The target is a DUF4177 domain-containing protein from Bacteroidota.

Target sequence: MEKFEYKILNISRQHLKREKFQEELIGRLNDLGELGWEVITIEGLTEASLLMQAGHTGEILFILKRKKVF

Starting minibinder sequence: MKFVDKSEARKVLKKNTKELLKQLAGKKGGASEKIIEKVTEKAEKILLKELKKKPKVSKNVITTIIIITIINIFDDDS

Predicted structure:
């Protein structure tokens, strides 16, 4: 029986505009990928949200999944 | 197994950028070639910078780079 675990990263849309933060996030996701984590969906990114919340506030949720390993 | 080299990463990035922008543009004629090209160019610069640090990247990173690029472009176009 396969078992899975999940992780949610709550990322501020404002922080994604900063180049240093972008580099740090990419590094985190590479590190998580080496541990088996895979981004399966991203929430908070829709056409309406992109047009109406132009750079102010908002959260982008990265949802990751991996198989449990003993 | 989920990591790809430079050549494959560039192909995945270009394909996924087009697909995502078409979905975001909805039914009103799709994304313009200019917007797709602009997002692709900016995302590729970030991807190539990461490939200098590590010879392979996960598909997580490729997706993340595309989303970061889209948000930055749309946030600048108010």
């Amino acid at each position: 029986m396969e078992k899975f675990e999940y992780k949610i990263l709550n990322i501020s849309r404002q922080h994604l505009k900063r180049e240093k933060f972008q580099e740090e996030l990419i590094g985190r996701l590479n590190d998580l990928g080496e541990l088996g984590w895979e981004v399966i969906t991203i929430e908070g990114l829709t056409e309406a949200s992109l047009l109406m919340q132009a750079g102010h506030t908002g959260e982008i949720l990265f949802i990751l999944k991996r198989k449990k390993v003993f | 197994m989920k990591f790809v080299d430079k050549s494959e990463a560039r192909k995945v990035l270009k394909k996924n950028t087009k697909e995502l922008l078409k979905q975001l543009a909805g039914k009103k004629g799709g994304a313009s070639e200019k917007i797709i090209e602009k997002v692709t160019e900016k995302a590729e610069k970030i991807l190539l910078k990461e490939l200098k640090k590590k010879p392979k990247v996960s598909k997580n990173v490729i997706t993340t780079i595309i989303i970061i690029t889209i948000i930055n472009i749309f946030d600048d176009d108010s």

Every structure and outcome below reflects a computer model's view of the interface, and none comes from a laboratory measurement.

## Trial 1: positions 3, 54, 61 and 63

With F3->H, K54->H, V61->L and T63->I, does the binder hold the target less well than the starting design?

Prediction: No, about as well. The start remains the parent sequence, the best design so far, on which the next trial builds.

The binder's loop histidines lose F3's packing on target G33 and E34 and K54's salt bridge to target E34. In binder helix 3, L61 keeps target I26 but leaves L29 and N30, while the more hydrophobic I63 settles against target V39 and I42. These gains and losses may cancel.

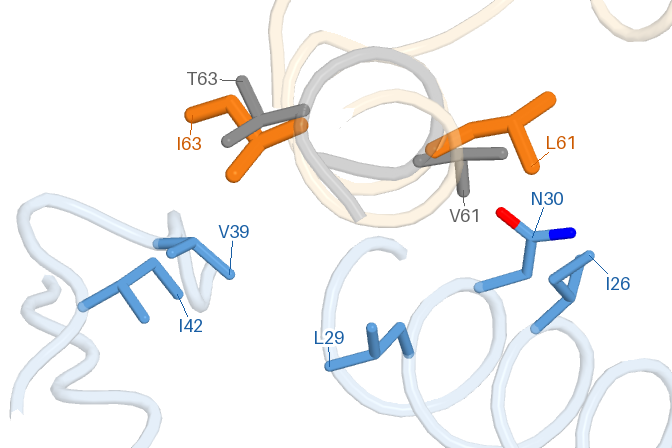
V61->L and T63->I are shown with old side chains in gray, new ones in orange, and target I26, L29, N30, V39 and I42 in blue. In every panel, a dashed line is a polar contact in that particular model; some don't hold up in repeat predictions, and the text doesn't count them.

## Trial 2: position 75

Should we expect D75->G to boost binding?

Prediction: No, expect little change.

In binder helix 3, D75 forms a salt bridge with target R13 and rests against K17. Glycine gives up those side-chain contacts, but its backbone hydrogen-bonds to target K17, which may compensate. The parent sequence keeps D75.

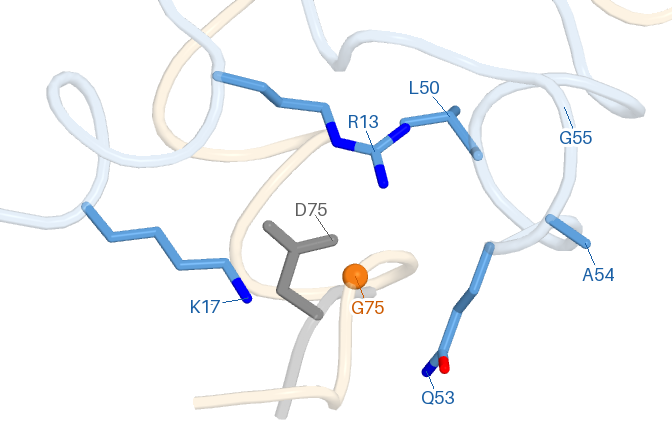
D75->G is shown with target R13, K17 and L50.

## Trial 3: position 67

Would the I67->V variant bind less well than the parent sequence?

Prediction: No, it would bind better, and V67 is carried forward.

Binder I67, in helix 3, lies against target I42 and L45. Valine keeps both and adds target F62 despite being a carbon smaller. The shorter branched side chain may let the helix sit more snugly on this hydrophobic patch. The gain comes even though binder K54 loses its salt bridge to target E34.

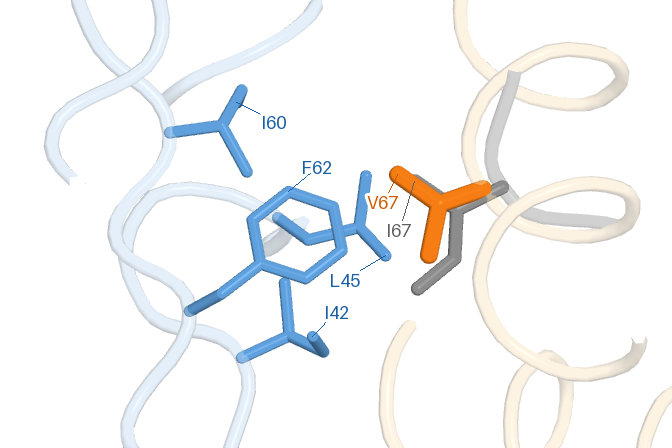
I67->V is shown with target I42, L45, I60 and F62.

## Trial 4: positions 24, 50, 74 and 75

Is a variant with L24->F, E50->D, F74->I and D75->Y a stronger binder than the parent sequence?

Prediction: No, weaker, so the substitutions are dropped.

In the parent sequence, L24 meets target T46, E47 and L50, and E50 meets target I26. Binder F74 covers target L50 and L51, while binder D75 bonds to target R13 and H56. With all three helices altered, the variant cannot be placed reliably on the target, and no single substitution can be blamed.

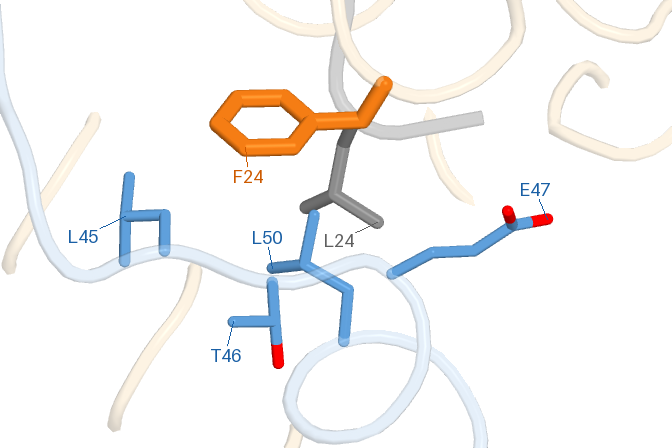
L24->F is shown with target L45, T46, E47 and L50.

## Trial 5: position 60

Could N60->Y give the target a stronger partner than the parent sequence?

Prediction: No, a weaker one, so N60 stays.

From binder helix 3, N60 hydrogen-bonds to the backbone of target W37 and V39. A small amide suits such close polar contacts, and a bulky tyrosine probably cannot reproduce them. That is an inference, since the variant's position on the target is uncertain.

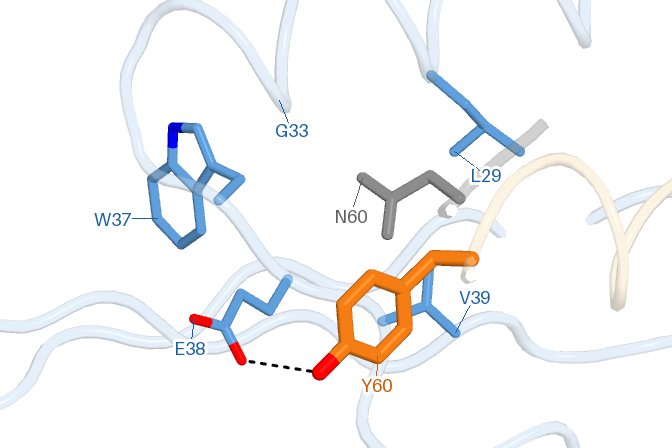
N60->Y is shown with target L29, W37, E38 and V39.

## Trial 6: position 3

How would you characterise the effect of F3->W?

Prediction: Essentially unchanged binding, and the parent sequence stands.

Near the binder's N-terminus, loop residue F3 leans on target E34, whereas tryptophan leans on target N30. Trading one aromatic contact with a polar residue for another appears to offer little.

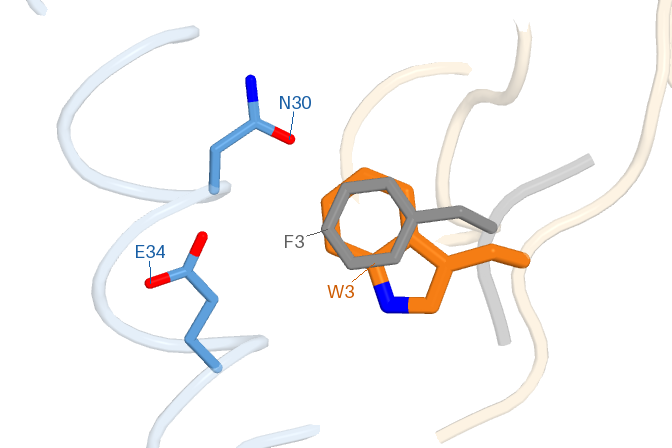
F3->W is shown with target N30 and E34.

## Trial 7: position 50

Does the E50->K variant bind less well than the parent sequence?

Prediction: No, about as well, and it is not adopted.

E50 in binder helix 2 rests on target I26, which lysine only grazes. Binder F3 also leaves target E34, and binder K49 loses its salt bridge to target E19. Neither side chain at position 50 pairs with a target charge, which may explain why the reversal is tolerated.

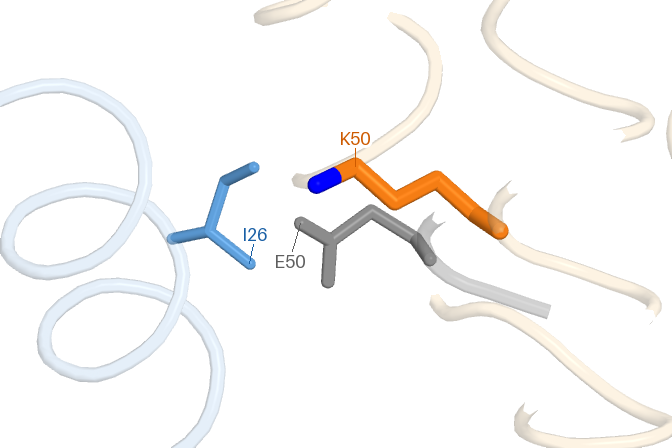
E50->K is shown with target I26.

## Trial 8: position 67

Should we expect V67->L to strengthen binding?

Prediction: No, expect a decline. V67 stays.

Binder V67 fits against target I42, L45 and F62, but the leucine variant yields no dependable arrangement. Valine now outperforms both isoleucine and leucine in the predictions. All three are hydrophobic, so the likely distinction is limited room.

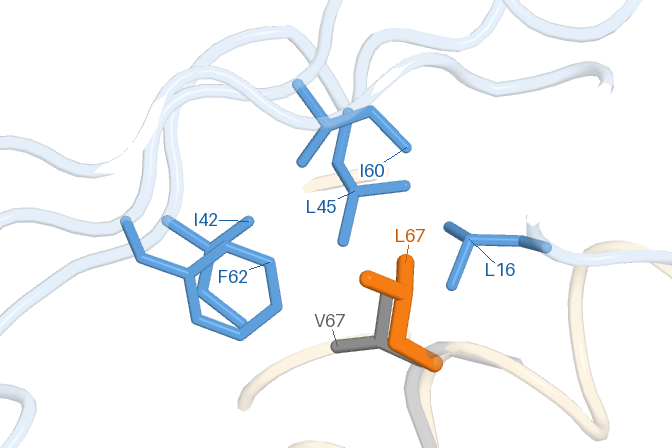
V67->L is shown with target L16, I42, L45, I60 and F62.

## Trial 9: position 68

Would the I68->Y variant bind less well than the parent sequence?

Prediction: Yes, less well, so I68 is retained.

I68 in binder helix 3 nestles against target L16 and Q22. Tyrosine's large ring and polar tip may fit poorly there, although the modelled complex is too uncertain to show its contacts.

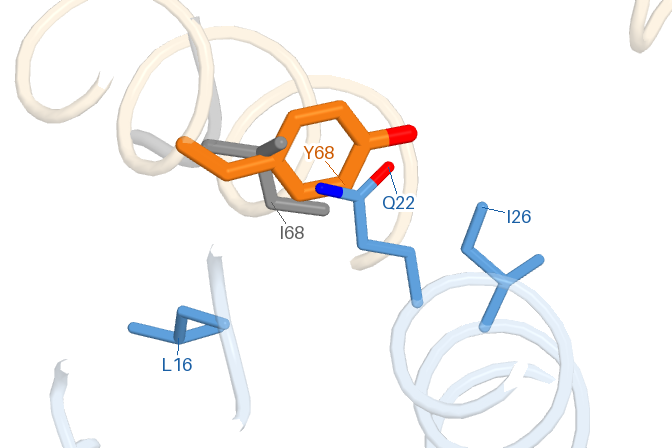
I68->Y is shown with target L16, Q22 and I26.

## Trial 10: positions 25, 50, 61 and 63

Is a variant with A25->Y, E50->S, V61->Y and T63->V a stronger binder than the parent sequence?

Prediction: No, roughly equivalent, and it is set aside.

Binder position 25, in helix 1, goes from grazing target E47 to grazing R13, and binder S50 loses target I26. In helix 3, Y61 keeps target I26 but leaves N30, while V63 only brushes target V39 and I42. The binder shifts, bringing its Q23 and L24 onto target I42 as its M1 and F3 lose contacts. Repositioning may help it absorb the substitutions.

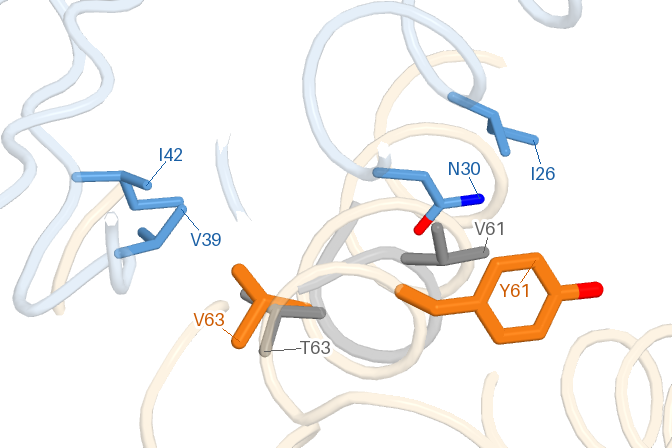
V61->Y and T63->V are shown with target I26, N30, V39 and I42.

## Trial 11: position 71

Could I71->F give the target a stronger partner than the parent sequence?

Prediction: No, a weaker one, and I71 stays.

Binder I71, in helix 3, sits among target R13, L45 and I60. Phenylalanine is also hydrophobic, but its rigid ring may not match this space. No trustworthy placement emerges to confirm that.

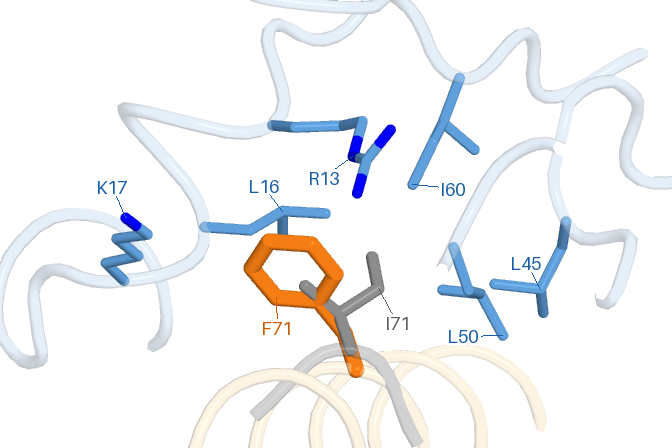
I71->F is shown with target R13, L16, L45 and I60.

## Trial 12: position 71

How would you describe the outcome of I71->M?

Prediction: Impaired binding, so the parent sequence is kept.

Methionine retains target R13 and I60 but trades L45 for L16. Binder V67 also loses target F62, and binder K49 and D75 lose salt bridges to target E19 and R13. With both a ring and a flexible chain faring worse, the site seems to prefer isoleucine's compact, branched shape.

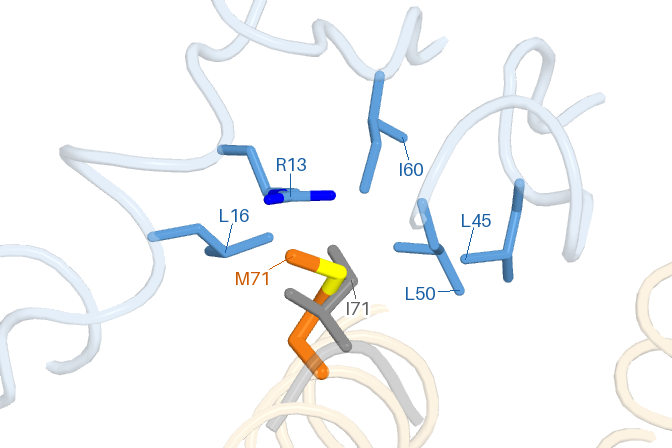
I71->M is shown with target R13, L16, L45, L50 and I60.

## Trial 13: position 3

Does the F3->K variant bind less well than the parent sequence?

Prediction: No, it binds far better, and K3 joins V67 in the parent sequence.

Where phenylalanine merely rests against target E34, lysine forms a salt bridge with it. A positive charge plausibly suits this acidic spot better than either phenylalanine or tryptophan. Binder T64 and I68 also gain packing on target I26, which may contribute, though binder S58 loses a hydrogen bond to target N30.

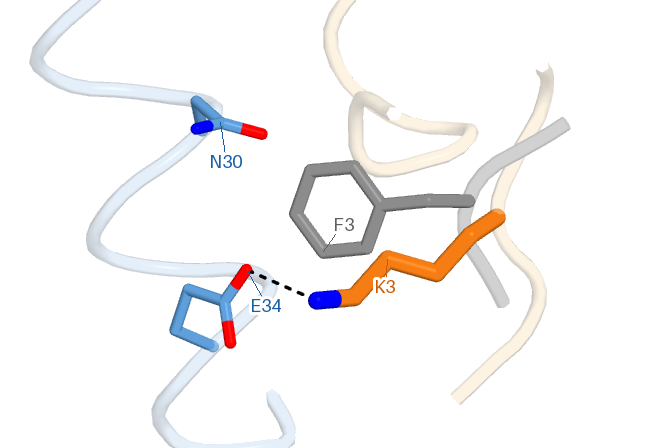
F3->K is shown with target N30 and E34.

## Trial 14: position 68

Should we expect I68->K to boost binding?

Prediction: No, expect a steep decline. I68 stays.

In the current parent sequence, I68 contacts target Q22 and I26. Lysine reaches target L16 and hydrogen-bonds to Q22, but leaves I26. Binder E50 also loses target I26, and binder N60 loses its hydrogen bond to the backbone of target L29. Placing a charge beside hydrophobic residues probably costs more than the new contacts repay, including a salt bridge from binder K53 to target E23.

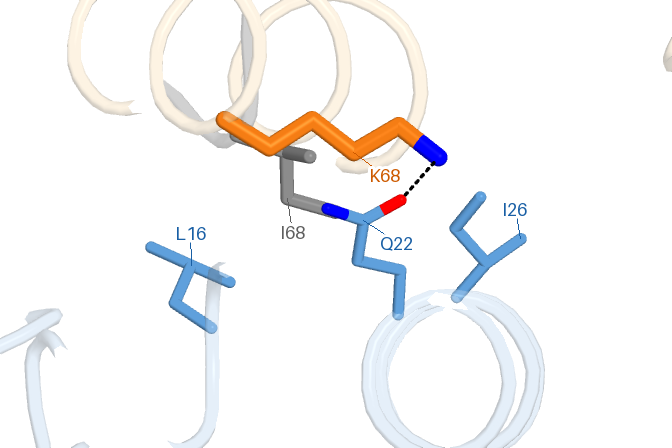
I68->K is shown with target L16, Q22 and I26.

## Trial 15: positions 23, 53, 54 and 65

Would a variant with Q23->Y, K53->N, K54->Q and I65->M bind less well than the parent sequence?

Prediction: Yes, far less well, and it is discarded.

In binder helix 1, tyrosine loses Q23's hydrogen bond to the backbone of target I42. In helix 3, methionine only skims target I26, where I65 is well seated. Binder K53 and K54 have little direct contact to lose, but removing their charges near target E23 and D31 may weaken attraction. These effects cannot be separated here.

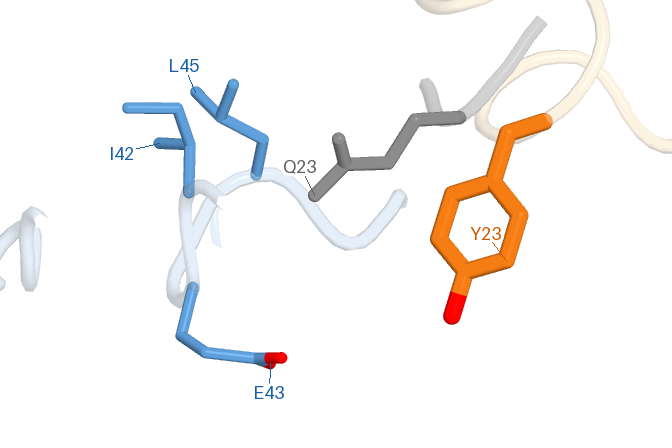
Q23->Y is shown with target I42, E43 and L45.

## Trial 16: positions 20, 57, 65 and 68

Is a variant with L20->Y, V57->A, I65->L and I68->V a stronger binder than the parent sequence?

Prediction: No, much weaker, so none is kept.

Binder L20 in helix 1 lightly touches target I42 and L45, as loop residue V57 does target N30. Binder I65 and I68 both press on target I26. Reshaping that pair may spoil the fit, but the variant has no reliable modelled arrangement, so the cause remains open.

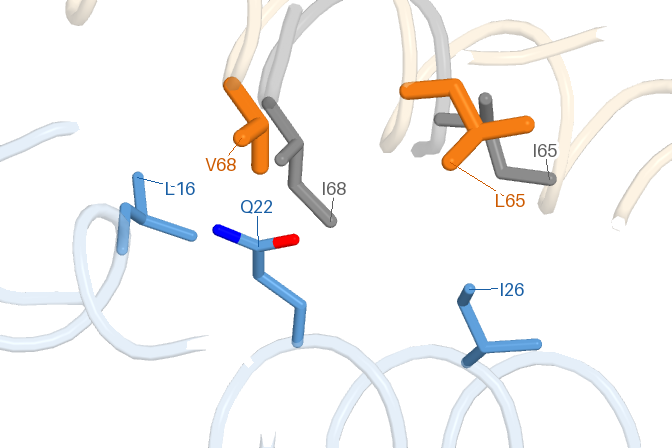
I68->V and I65->L are shown with target L16, Q22 and I26.

## Trial 17: positions 20, 24, 26 and 58

Could L20->M, L24->I, G26->K and S58->N give the target a stronger partner than the parent sequence?

Prediction: Yes, a stronger partner, and all four are carried forward.

In binder helix 1, I24 packs against target L45, E47 and L50, whereas L24 meets target T46 and E47, with a backbone hydrogen bond to the latter. Binder loop residue S58 engages only target N30, while N58 hydrogen-bonds to both N30 and E34. Binder M20 still just brushes target I42 and L45, and binder position 26 makes no lasting contact either way. The new hydrophobic packing and hydrogen bonds are plausible contributors, but neither is tested alone.

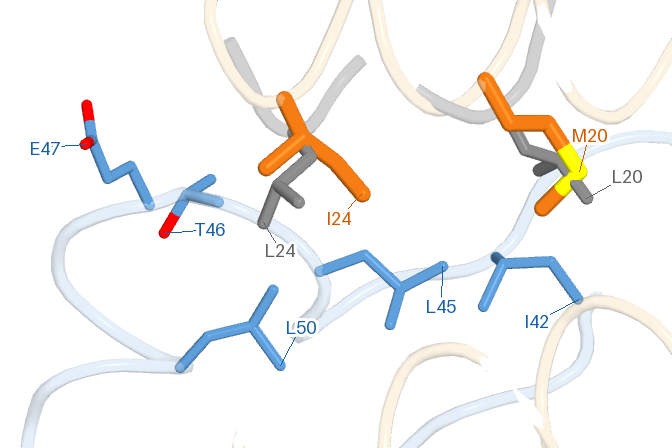
L24->I and L20->M are shown with target I42, L45, T46, E47 and L50.

## What the predictions favor

The best design comes from trial 17 and is predicted to bind far better than the start. It carries F3->K, L20->M, L24->I, G26->K, S58->N and I67->V.

Final sequence: MKKVDKSEARKVLKKNTKEMLKQIAKKKGGASEKIIEKVTEKAEKILLKELKKKPKVNKNVITTIIVITIINIFDDDS

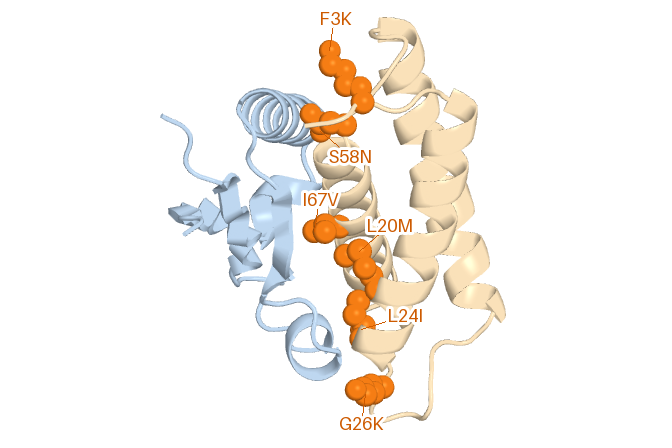
The whole final complex is shown with the target in pale blue, the binder in pale orange, and side chains that differ from the start as orange spheres.

Binder helix 3 carries the core of the modelled interface, and the predictions favor compact, branched hydrophobic side chains there. These are valine at 67 against target I42 and F62, isoleucine at 68 against target Q22 and I26, and isoleucine at 71 against target L16, L45 and I60. Binder V61, T64 and I65 complete the packing around target I26.

Around that core, the predictions favor matched polar groups: lysine at binder position 3 to pair with target E34, and asparagine at 60 to bond with the target backbone. Binder I24 and N58 are supported only as part of a group, while positions 50, 61, 63 and 75 tolerate some substitutions with no predicted gain.

The substitutions to avoid, on these predictions, are a larger side chain than valine at binder position 67, tyrosine at 60, tyrosine or lysine at 68, and phenylalanine or methionine at 71.